# Tuning an antibody Fv against NATD1

The target is protein NATD1 from Polypteridae, possibly a single domain of it: MAQAAHINLLELSCPVKVEHDRKRRQFTVRLNGSHDHAVLLYEYIGKKMVDLQHTEVPDAYRGRGIAKHLAKAAMDFVVEEDLKAHLTCWYIQKFVKENPQPQYLERILH

The starting antibody Fv is: VH: QVQLVQSGAEVKKPGSSVKVSCKASGGSSSLYYISWVRQAPGQGLEWMGRILITYDYANYAQKFQGRVTITADKSTSTAYMELSSLRSEDTAVYYCARSPLGGSNPFKPFDYWGQGTLVTVSS VL: DIQMTQSPSSVSASVGDRVTITCRASQGILSFLAWYQQTPGKAPKLLIYAASRLASGVPSRFSGSGSGTDFTLTISSLQPEDFATYYCQQSLSLPFTFGPGTKVDIK

The two are predicted to dock like this:
């Protein structure tokens, strides 16, 4: 228990790194090696259409903006790959509402 | 109320192909996956692949890539699984199972199953 | 691929017993775990999804817990219709994978 409270200062100052696993259709942030991670899940619903479905951040890591980084990476991917996106995940809907970039808005299916 | 009805049992020779159908009826949603899961006698469950019927979009387990083809007929709400180059190890009950599109349930449980189709591969 | 294991492989139990089955994933799957019941000669039936949520129509004697890599299915008081094989299954990543099953037999 005592050692669980030690946090490396470099780890606190490091930018959140979002990885994109295209085969698994996931955006991930590793939080504690390979054991803990946050995830945003999507699925293709057509050749150029995706559904951004679910964002999960473990309770211990909430409040650090991790979900925001995942949502941004997902929306950037949609723009970069010339996709249309259905936004089922409530958090991504919130993210776009709070960051109403024209390049994001034009990609959203209603 | 959702019902998945599969085609009947088949006996096949090694090296041939089999095509099993799964007709979905009932329910209020038109967006769902049909997965194919097999079970050899006395063994566990093995996921083979799935199709999103509305968009004709399929995914396959790597083990079956090249031998399995999953297709759909949207007009009849029927999915098909074809397994080629059959071997005795392919003797199994083949189930179809429905899961929701992740938007309605991100956990994608197999909430409805067909009755199973026994495929026997023997000389 | 994410490998799923189960323990025990079988258990002999009497009506009224508490039965606990564990499932382990080879890597973290958050709460993307389902449990299925299969009686001989029948298709699997969904019991639990999202690690702990009861499927519609499933008796409350069934419960699930866990997250990450370690999960548990509990039957609080075994009934005659509960003698079956139980499978866990991860749904985080393709290919979806099942545990090898736990057979619950009458003692």
């Amino acid at each position: 228990m005592a050692q669980a409270a030690h946090i490396n200062l470099l780890e606190l100052s490091c930018p959140v790194k979002v990885e994109h696993d295209r085969k698994r259709r996931q955006f991930t942030v590793r939080l504690n090696g390979s054991h803990d991670h946050a995830v945003l899940l999507y699925e293709y619903i057509g050749k150029k259409m995706v559904d951004l479905q679910h964002t999960e951040v473990p309770d211990a890591y909430r409040g650090r903006g991790i979900a925001k980084h995942l949502a941004k990476a997902a929306m950037d991917f949609v723009v970069e790959e010339d996709l249309k996106a259905h936004l089922t995940c409530w958090y991504i809907q919130k993210f776009v509402k709070e960051n109403p970039q024209p390049q994001y808005l034009e990609r959203i299916l209603h | 109320q959702v019902q998945l009805v599969q085609s009947g049992a088949e006996v096949k020779k090694p090296g041939s192909s089999v095509k099993v159908s799964c007709k979905a009826s009932g329910g209020s949603s038109s967006l769902y996956y049909i997965s194919w899961v097999r079970q050899a006698p006395g063994q566990g469950l093995e996921w083979m692949g799935r199709i999103l019927i509305t968009y004709d979009y399929a995914n396959y387990a790597q083990k079956f890539q090249g031998r399995v083809t999953i297709t759909a007929d949207k007009s009849t709400s029927t999915a098909y699984m074809e397994l080629s180059s059959l071997r005795s190890e392919d003797t199994a009950v083949y189930y179809c199972a429905r899961s929701p599109l992740g938007g309605s349930n991100p956990f994608k449980p197999f909430d409805y199953w067909g009755q199973g189709t026994l495929v026997t591969v023997s000389s | 691929d994410i490998q799923m294991t189960q323990s025990p492989s079988s258990v002999s139990a009497s009506v009224g017993d508490r039965v606990t089955i564990t499932c382990r994933a080879s890597q973290g799957i958050l709460s993307f775990l389902a449990w299925y019941q299969q009686t001989p000669g029948k298709a699997p039936k969904l019991l639990i999804y999202a690690a702990s949520r009861l499927a519609s129509g499933v008796p409350s004697r069934f419960s699930g817990s866990g997250s990450g890599t370690d999960f548990t299915l509990t039957i609080s008081s075994l009934q005659p219709e509960d003698f079956a094989t139980y499978y866990c299954q991860q749904s985080l990543s393709l290919p979806f994978t099942f545990g090898p099953g736990t057979k619950v037999d009458i003692k």

The site lies mostly on target strands, where hydrophobic V39, L41, I45 and M49 mix with acidic E43, D51 and E56, basic R25, and polar Q26, Q53 and H54. A loop supplies R24.

Antibody residues are labelled HC (heavy chain) or LC (light chain) and numbered sequentially along each chain; unlabelled residues belong to the target. Each variant is made from, and compared with, the incumbent, the best design so far. All structures and binding changes are computed, with no measurement to confirm them.

## 1. HC Y55F

HC Y55 in CDR-H2 rests against I45 and M49. Does its hydroxyl matter?

Prediction: Modelled affinity is about the same, and the incumbent stays. Phenylalanine keeps both contacts, suggesting that the ring is sufficient.

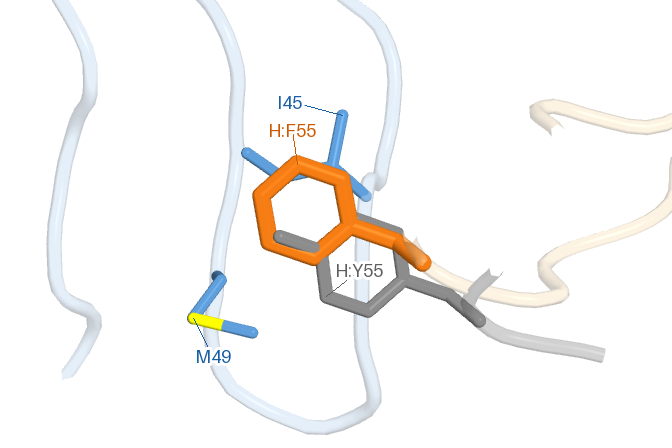
HC Y55F is shown with the old side chain gray, the new one orange, and target I45 and M49 blue. Dashes in these pictures mark polar contacts in a single prediction; only those that persist from model to model count as bonds in the text.

## 2. HC L101Q

HC L101 in CDR-H3 only grazes I45, D51 and Q53. How does glutamine fare?

Prediction: The mutation is computed to be favorable and is carried forward. Glutamine hydrogen-bonds to D51, and its backbone to Q53. An amide probably suits these polar neighbors better than leucine does.

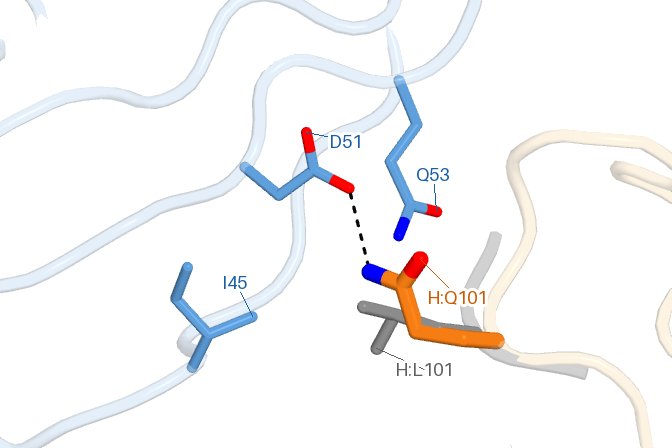
HC L101Q is shown with I45, D51 and Q53.

## 3. HC L52V

HC L52 in CDR-H2 leans on I45. What does shortening it do?

Prediction: Computed binding hardly changes, so leucine stays. Valine has no steady target contact, while LC F32 gains H54 and LC Q27 loses its hydrogen bond to R24. These shifts may offset one another.

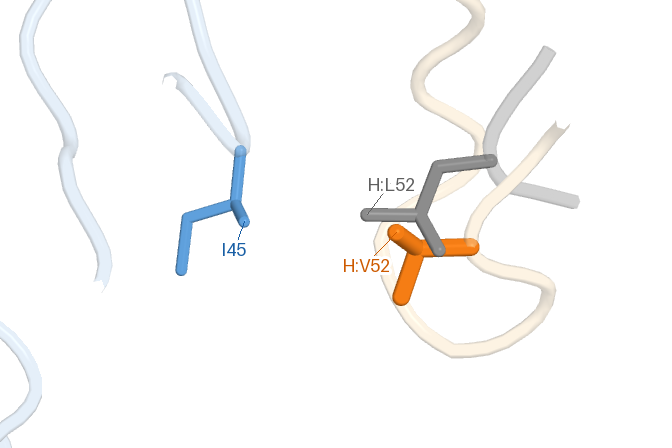
HC L52V appears beside I45.

## 4. LC L92F

LC L92 in CDR-L3 lies against L41, its backbone hydrogen-bonded to Q26. What follows from an aromatic replacement?

Prediction: The variant is far less likely to bind, by the model, and is dropped. Its placement is uncertain, but a bulky ring may fit poorly beside L41.

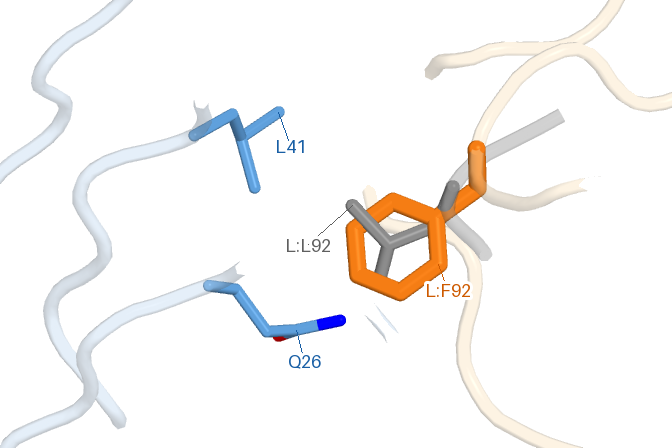
LC L92F is shown with Q26 and L41.

## 5. HC G103F

HC G103 in CDR-H3 just brushes T88. What does a large side chain do here?

Prediction: Modelled affinity is lower, and glycine stays. No reliable structure emerges to explain why, though the loop may need glycine's small size or flexibility.

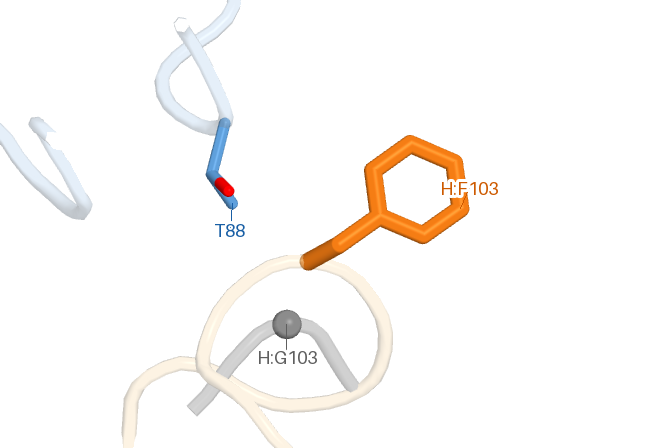
HC G103F appears with T88.

## 6. LC G28D

LC G28 in CDR-L1 makes marginal contact with H37. How does aspartate compare?

Prediction: The mutation is computed to be unfavorable and is discarded. The complex is too uncertain to distinguish a cost of charge from one of size or backbone shape.

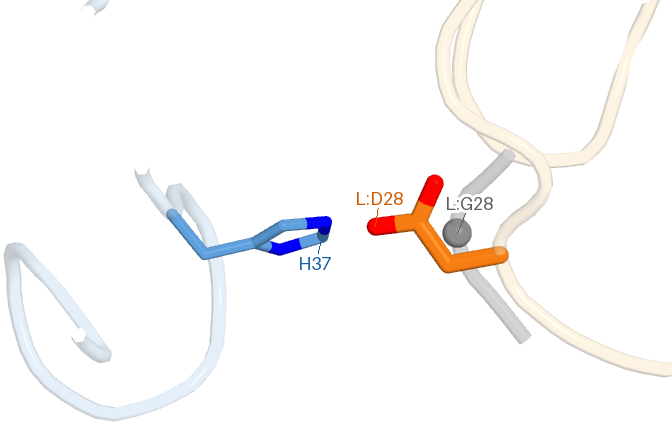
LC G28D is shown with H37.

## 7. LC L92R

What if LC L92, with its L41 contact and backbone bond to Q26, becomes arginine?

Prediction: Expected affinity is much lower, so leucine remains. The binding geometry is again unresolved. Together with the phenylalanine result, this suggests a preference for a moderately sized aliphatic side chain.

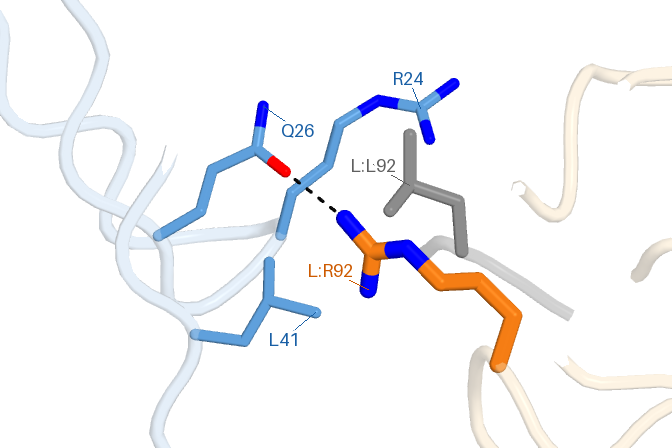
LC L92R is shown with R24, Q26 and L41.

## 8. HC R50D

HC R50 in CDR-H2 forms a salt bridge with E43 but sits near positive R25. What does reversing its charge do?

Prediction: By the model, this variant is more likely to bind, and it becomes the incumbent. Aspartate makes no steady contact, but HC Y33 now hydrogen-bonds to E43 and HC N59 to R25. HC L52 and HC Y57 lose I45, and HC Q101 loses its backbone bond to Q53. Removing a bulky cation near R25 may let neighboring residues engage.

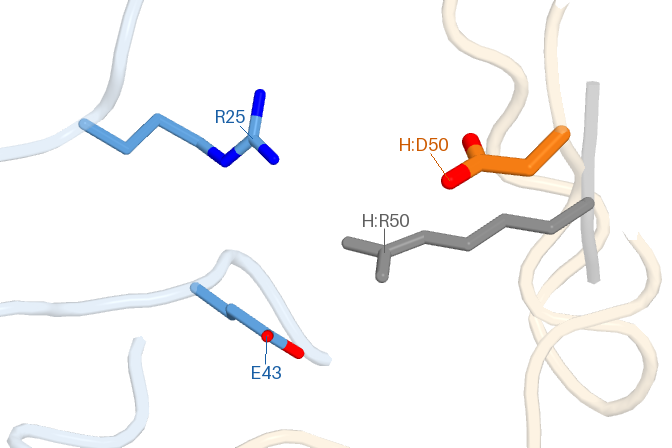
HC R50D appears with R25 and E43.

## 9. HC Q101K

HC Q101 hydrogen-bonds to D51. Does a positive charge make a difference?

Prediction: The mutation is computed to be roughly neutral, and glutamine stays. Lysine forms a salt bridge with D51, while LC G28 loses a backbone bond to S34. Either polar partner seems adequate for D51.

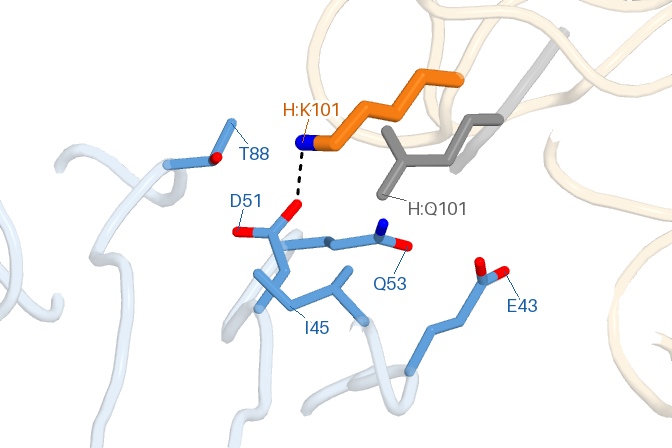
HC Q101K is shown among E43, I45, D51, Q53 and T88.

## 10. HC Y55W

In this incumbent, HC Y55 contacts I45. How does a larger ring fare?

Prediction: Modelled affinity holds about level, leaving tyrosine in place. Tryptophan touches both I45 and G46, but the extra surface apparently adds little.

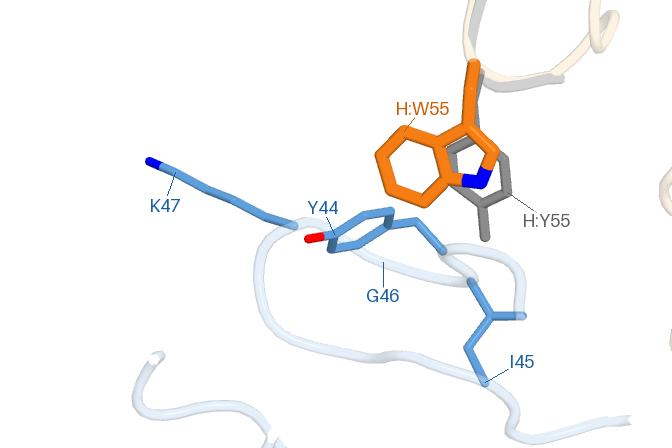
HC Y55W is shown with Y44, I45, G46 and K47, the old binder overlaid on the new pose.

## 11. HC L31F + HC F107K

HC L31 in CDR-H1 has no steady target contact, and HC F107 in CDR-H3 skims E56. What happens when both change?

Prediction: Computed affinity is higher, and both mutations are kept. HC K107 forms a salt bridge with E56, while HC F31 has no steady partner. HC Y33 switches from E43 to Q53, HC L52 regains I45, and HC Y55 regains M49. The charge pairing is a plausible contributor, but neither mutation is tested alone.

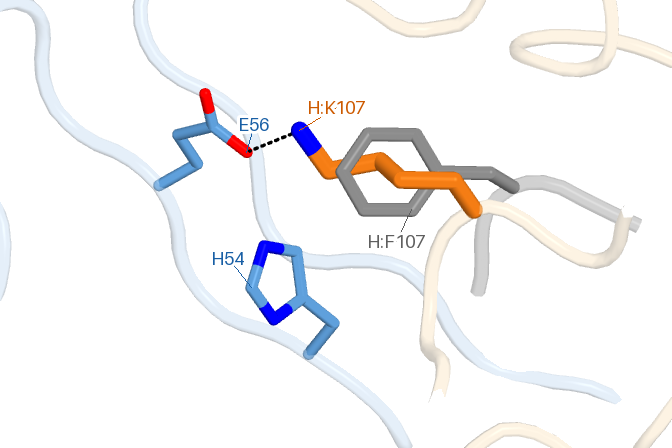
HC F107K appears with H54 and E56.

## 12. HC Y55V

HC Y55 again covers I45 and M49. How does valine compare?

Prediction: The model makes this variant less likely to bind, so it is set aside. Valine holds neither contact, HC Y57 loses I45 and G46, and HC Q101 loses its bond to D51. The patch seems to need the reach shared by all three aromatics.

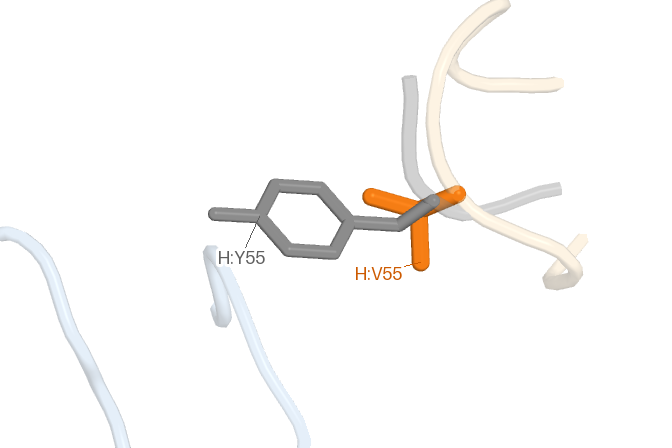
HC Y55V is shown with the old binder overlaid on the new pose.

## 13. LC L30I

LC L30 in CDR-L1 touches V39 and E56. Does moving its branch point matter?

Prediction: The change is computed to be unfavorable, and leucine stays. Isoleucine keeps both contacts and adds H37, while HC N59 loses its hydrogen bond to R25. With other contacts gained, the pattern does not clearly explain the result.

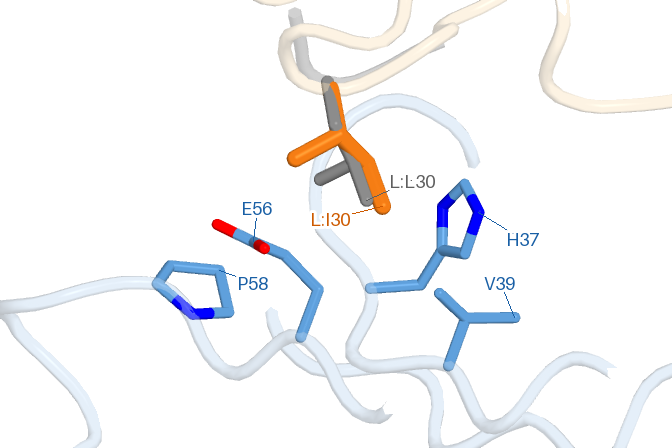
LC L30I is shown with H37, V39, E56 and P58.

## 14. HC L52V

HC L52 sits against I45. What does valine do in the present incumbent?

Prediction: Modelled affinity is higher, and valine is adopted. This time it retains I45, while HC F31 reaches I45 and D51 and HC Y33 hydrogen-bonds to D51. Losses include the HC Q101 bond to D51. Since the same mutation is neutral in variant 3, its benefit probably depends on the intervening changes, perhaps by making room for HC F31.

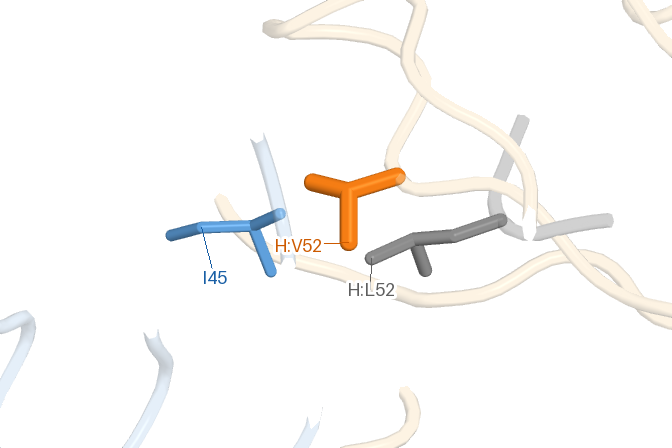
HC L52V is shown beside I45.

## 15. HC D50R

HC D50 lies near E43, another negative charge. What does restoring arginine do?

Prediction: Binding is far less likely, by the model, so aspartate remains. The E43 salt bridge returns, but HC N59 loses E43 and its bond to the Y44 backbone, and HC P106 loses L41. As in variant 8, arginine appears to cost its neighbors more than its bridge supplies.

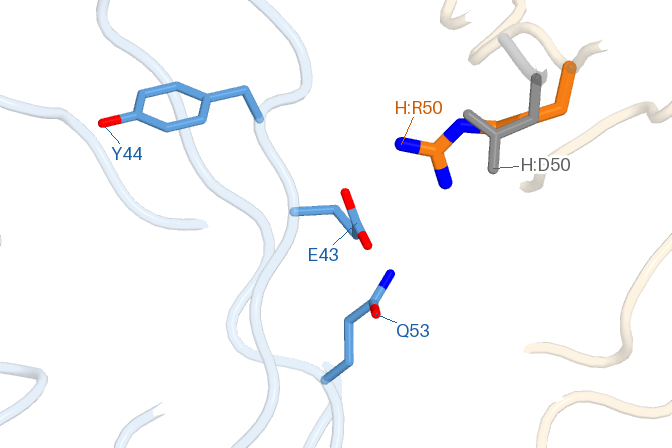
HC D50R appears with E43, Y44 and Q53.

## 16. HC S99D

HC S99 in CDR-H3 has no persistent target contact. Does adding an acid matter?

Prediction: Computed affinity is essentially unchanged, and serine stays. Aspartate also finds no partner. HC Y55 gains L109, while HC P106 loses its contacts and HC K107 its salt bridge. The contacts leave the even outcome unexplained.

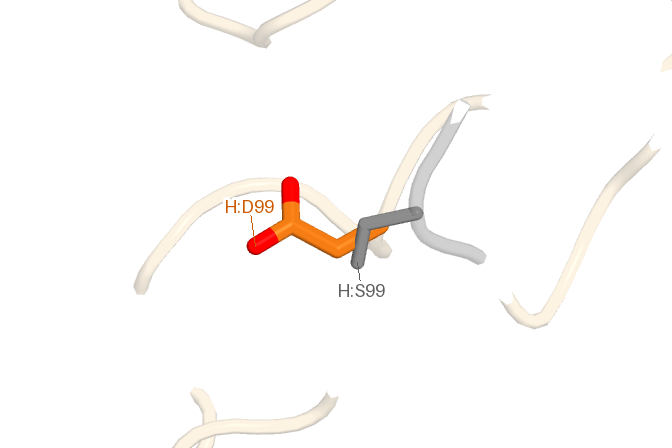
HC S99D is shown in close-up.

## 17. HC N105S

HC N105 in CDR-H3 also lacks a steady partner. How does the smaller serine fare?

Prediction: The variant is about as likely to bind, by the model, and the incumbent stands. Serine only grazes H54, and contacts elsewhere are both gained and lost, suggesting that this side chain contributes little.

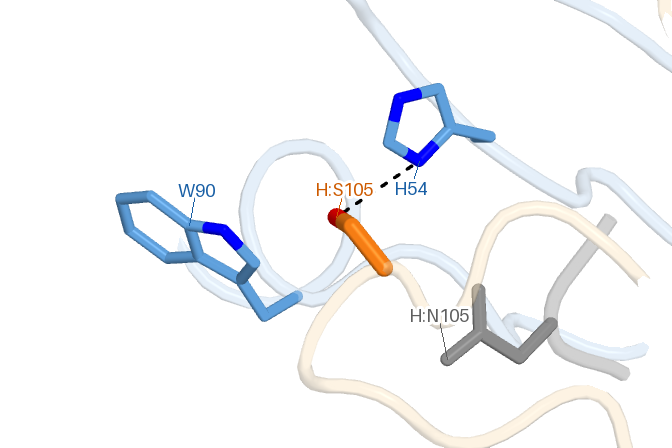
HC N105S is shown with H54 and W90, the old binder overlaid on the new pose.

## What the predictions favor

The best design carries HC L31F + HC R50D + HC L52V + HC L101Q + HC F107K. Its predicted affinity is much higher than the starting design's, and its interface is modelled with confidence.

Its sequence is: VH: QVQLVQSGAEVKKPGSSVKVSCKASGGSSSFYYISWVRQAPGQGLEWMGDIVITYDYANYAQKFQGRVTITADKSTSTAYMELSSLRSEDTAVYYCARSPQGGSNPKKPFDYWGQGTLVTVSS VL: DIQMTQSPSSVSASVGDRVTITCRASQGILSFLAWYQQTPGKAPKLLIYAASRLASGVPSRFSGSGSGTDFTLTISSLQPEDFATYYCQQSLSLPFTFGPGTKVDIK

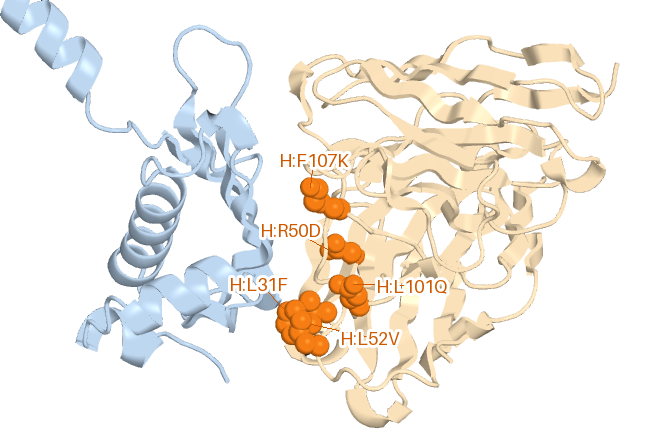
The final complex shows the target in pale blue, the binder in pale orange, and the mutated side chains as orange spheres.

Around I45, the predictions favor hydrophobic cover from HC F31, HC Y57 and an aromatic at HC 55, with a compact valine at HC 52 in that setting. L41 is covered by LC L92, LC F32 and HC P106, the last two also meeting H54.

The polar residues are met by polar partners: HC Y33 for D51 and Q53, HC N59 for R25 and E43, LC Q27 for R24, and LC S93 for R24 and Q26. HC K107 pairs with E56, though its individual benefit is uncertain. The model prefers a polar side chain at HC 101 and aspartate over arginine at HC 50, even at the price of a salt bridge.

The predictions argue most strongly against arginine at HC 50 and phenylalanine or arginine at LC 92. They also disfavor valine at HC 55, isoleucine at LC 30, and replacing the glycines at HC 103 and LC 28 with phenylalanine and aspartate, respectively.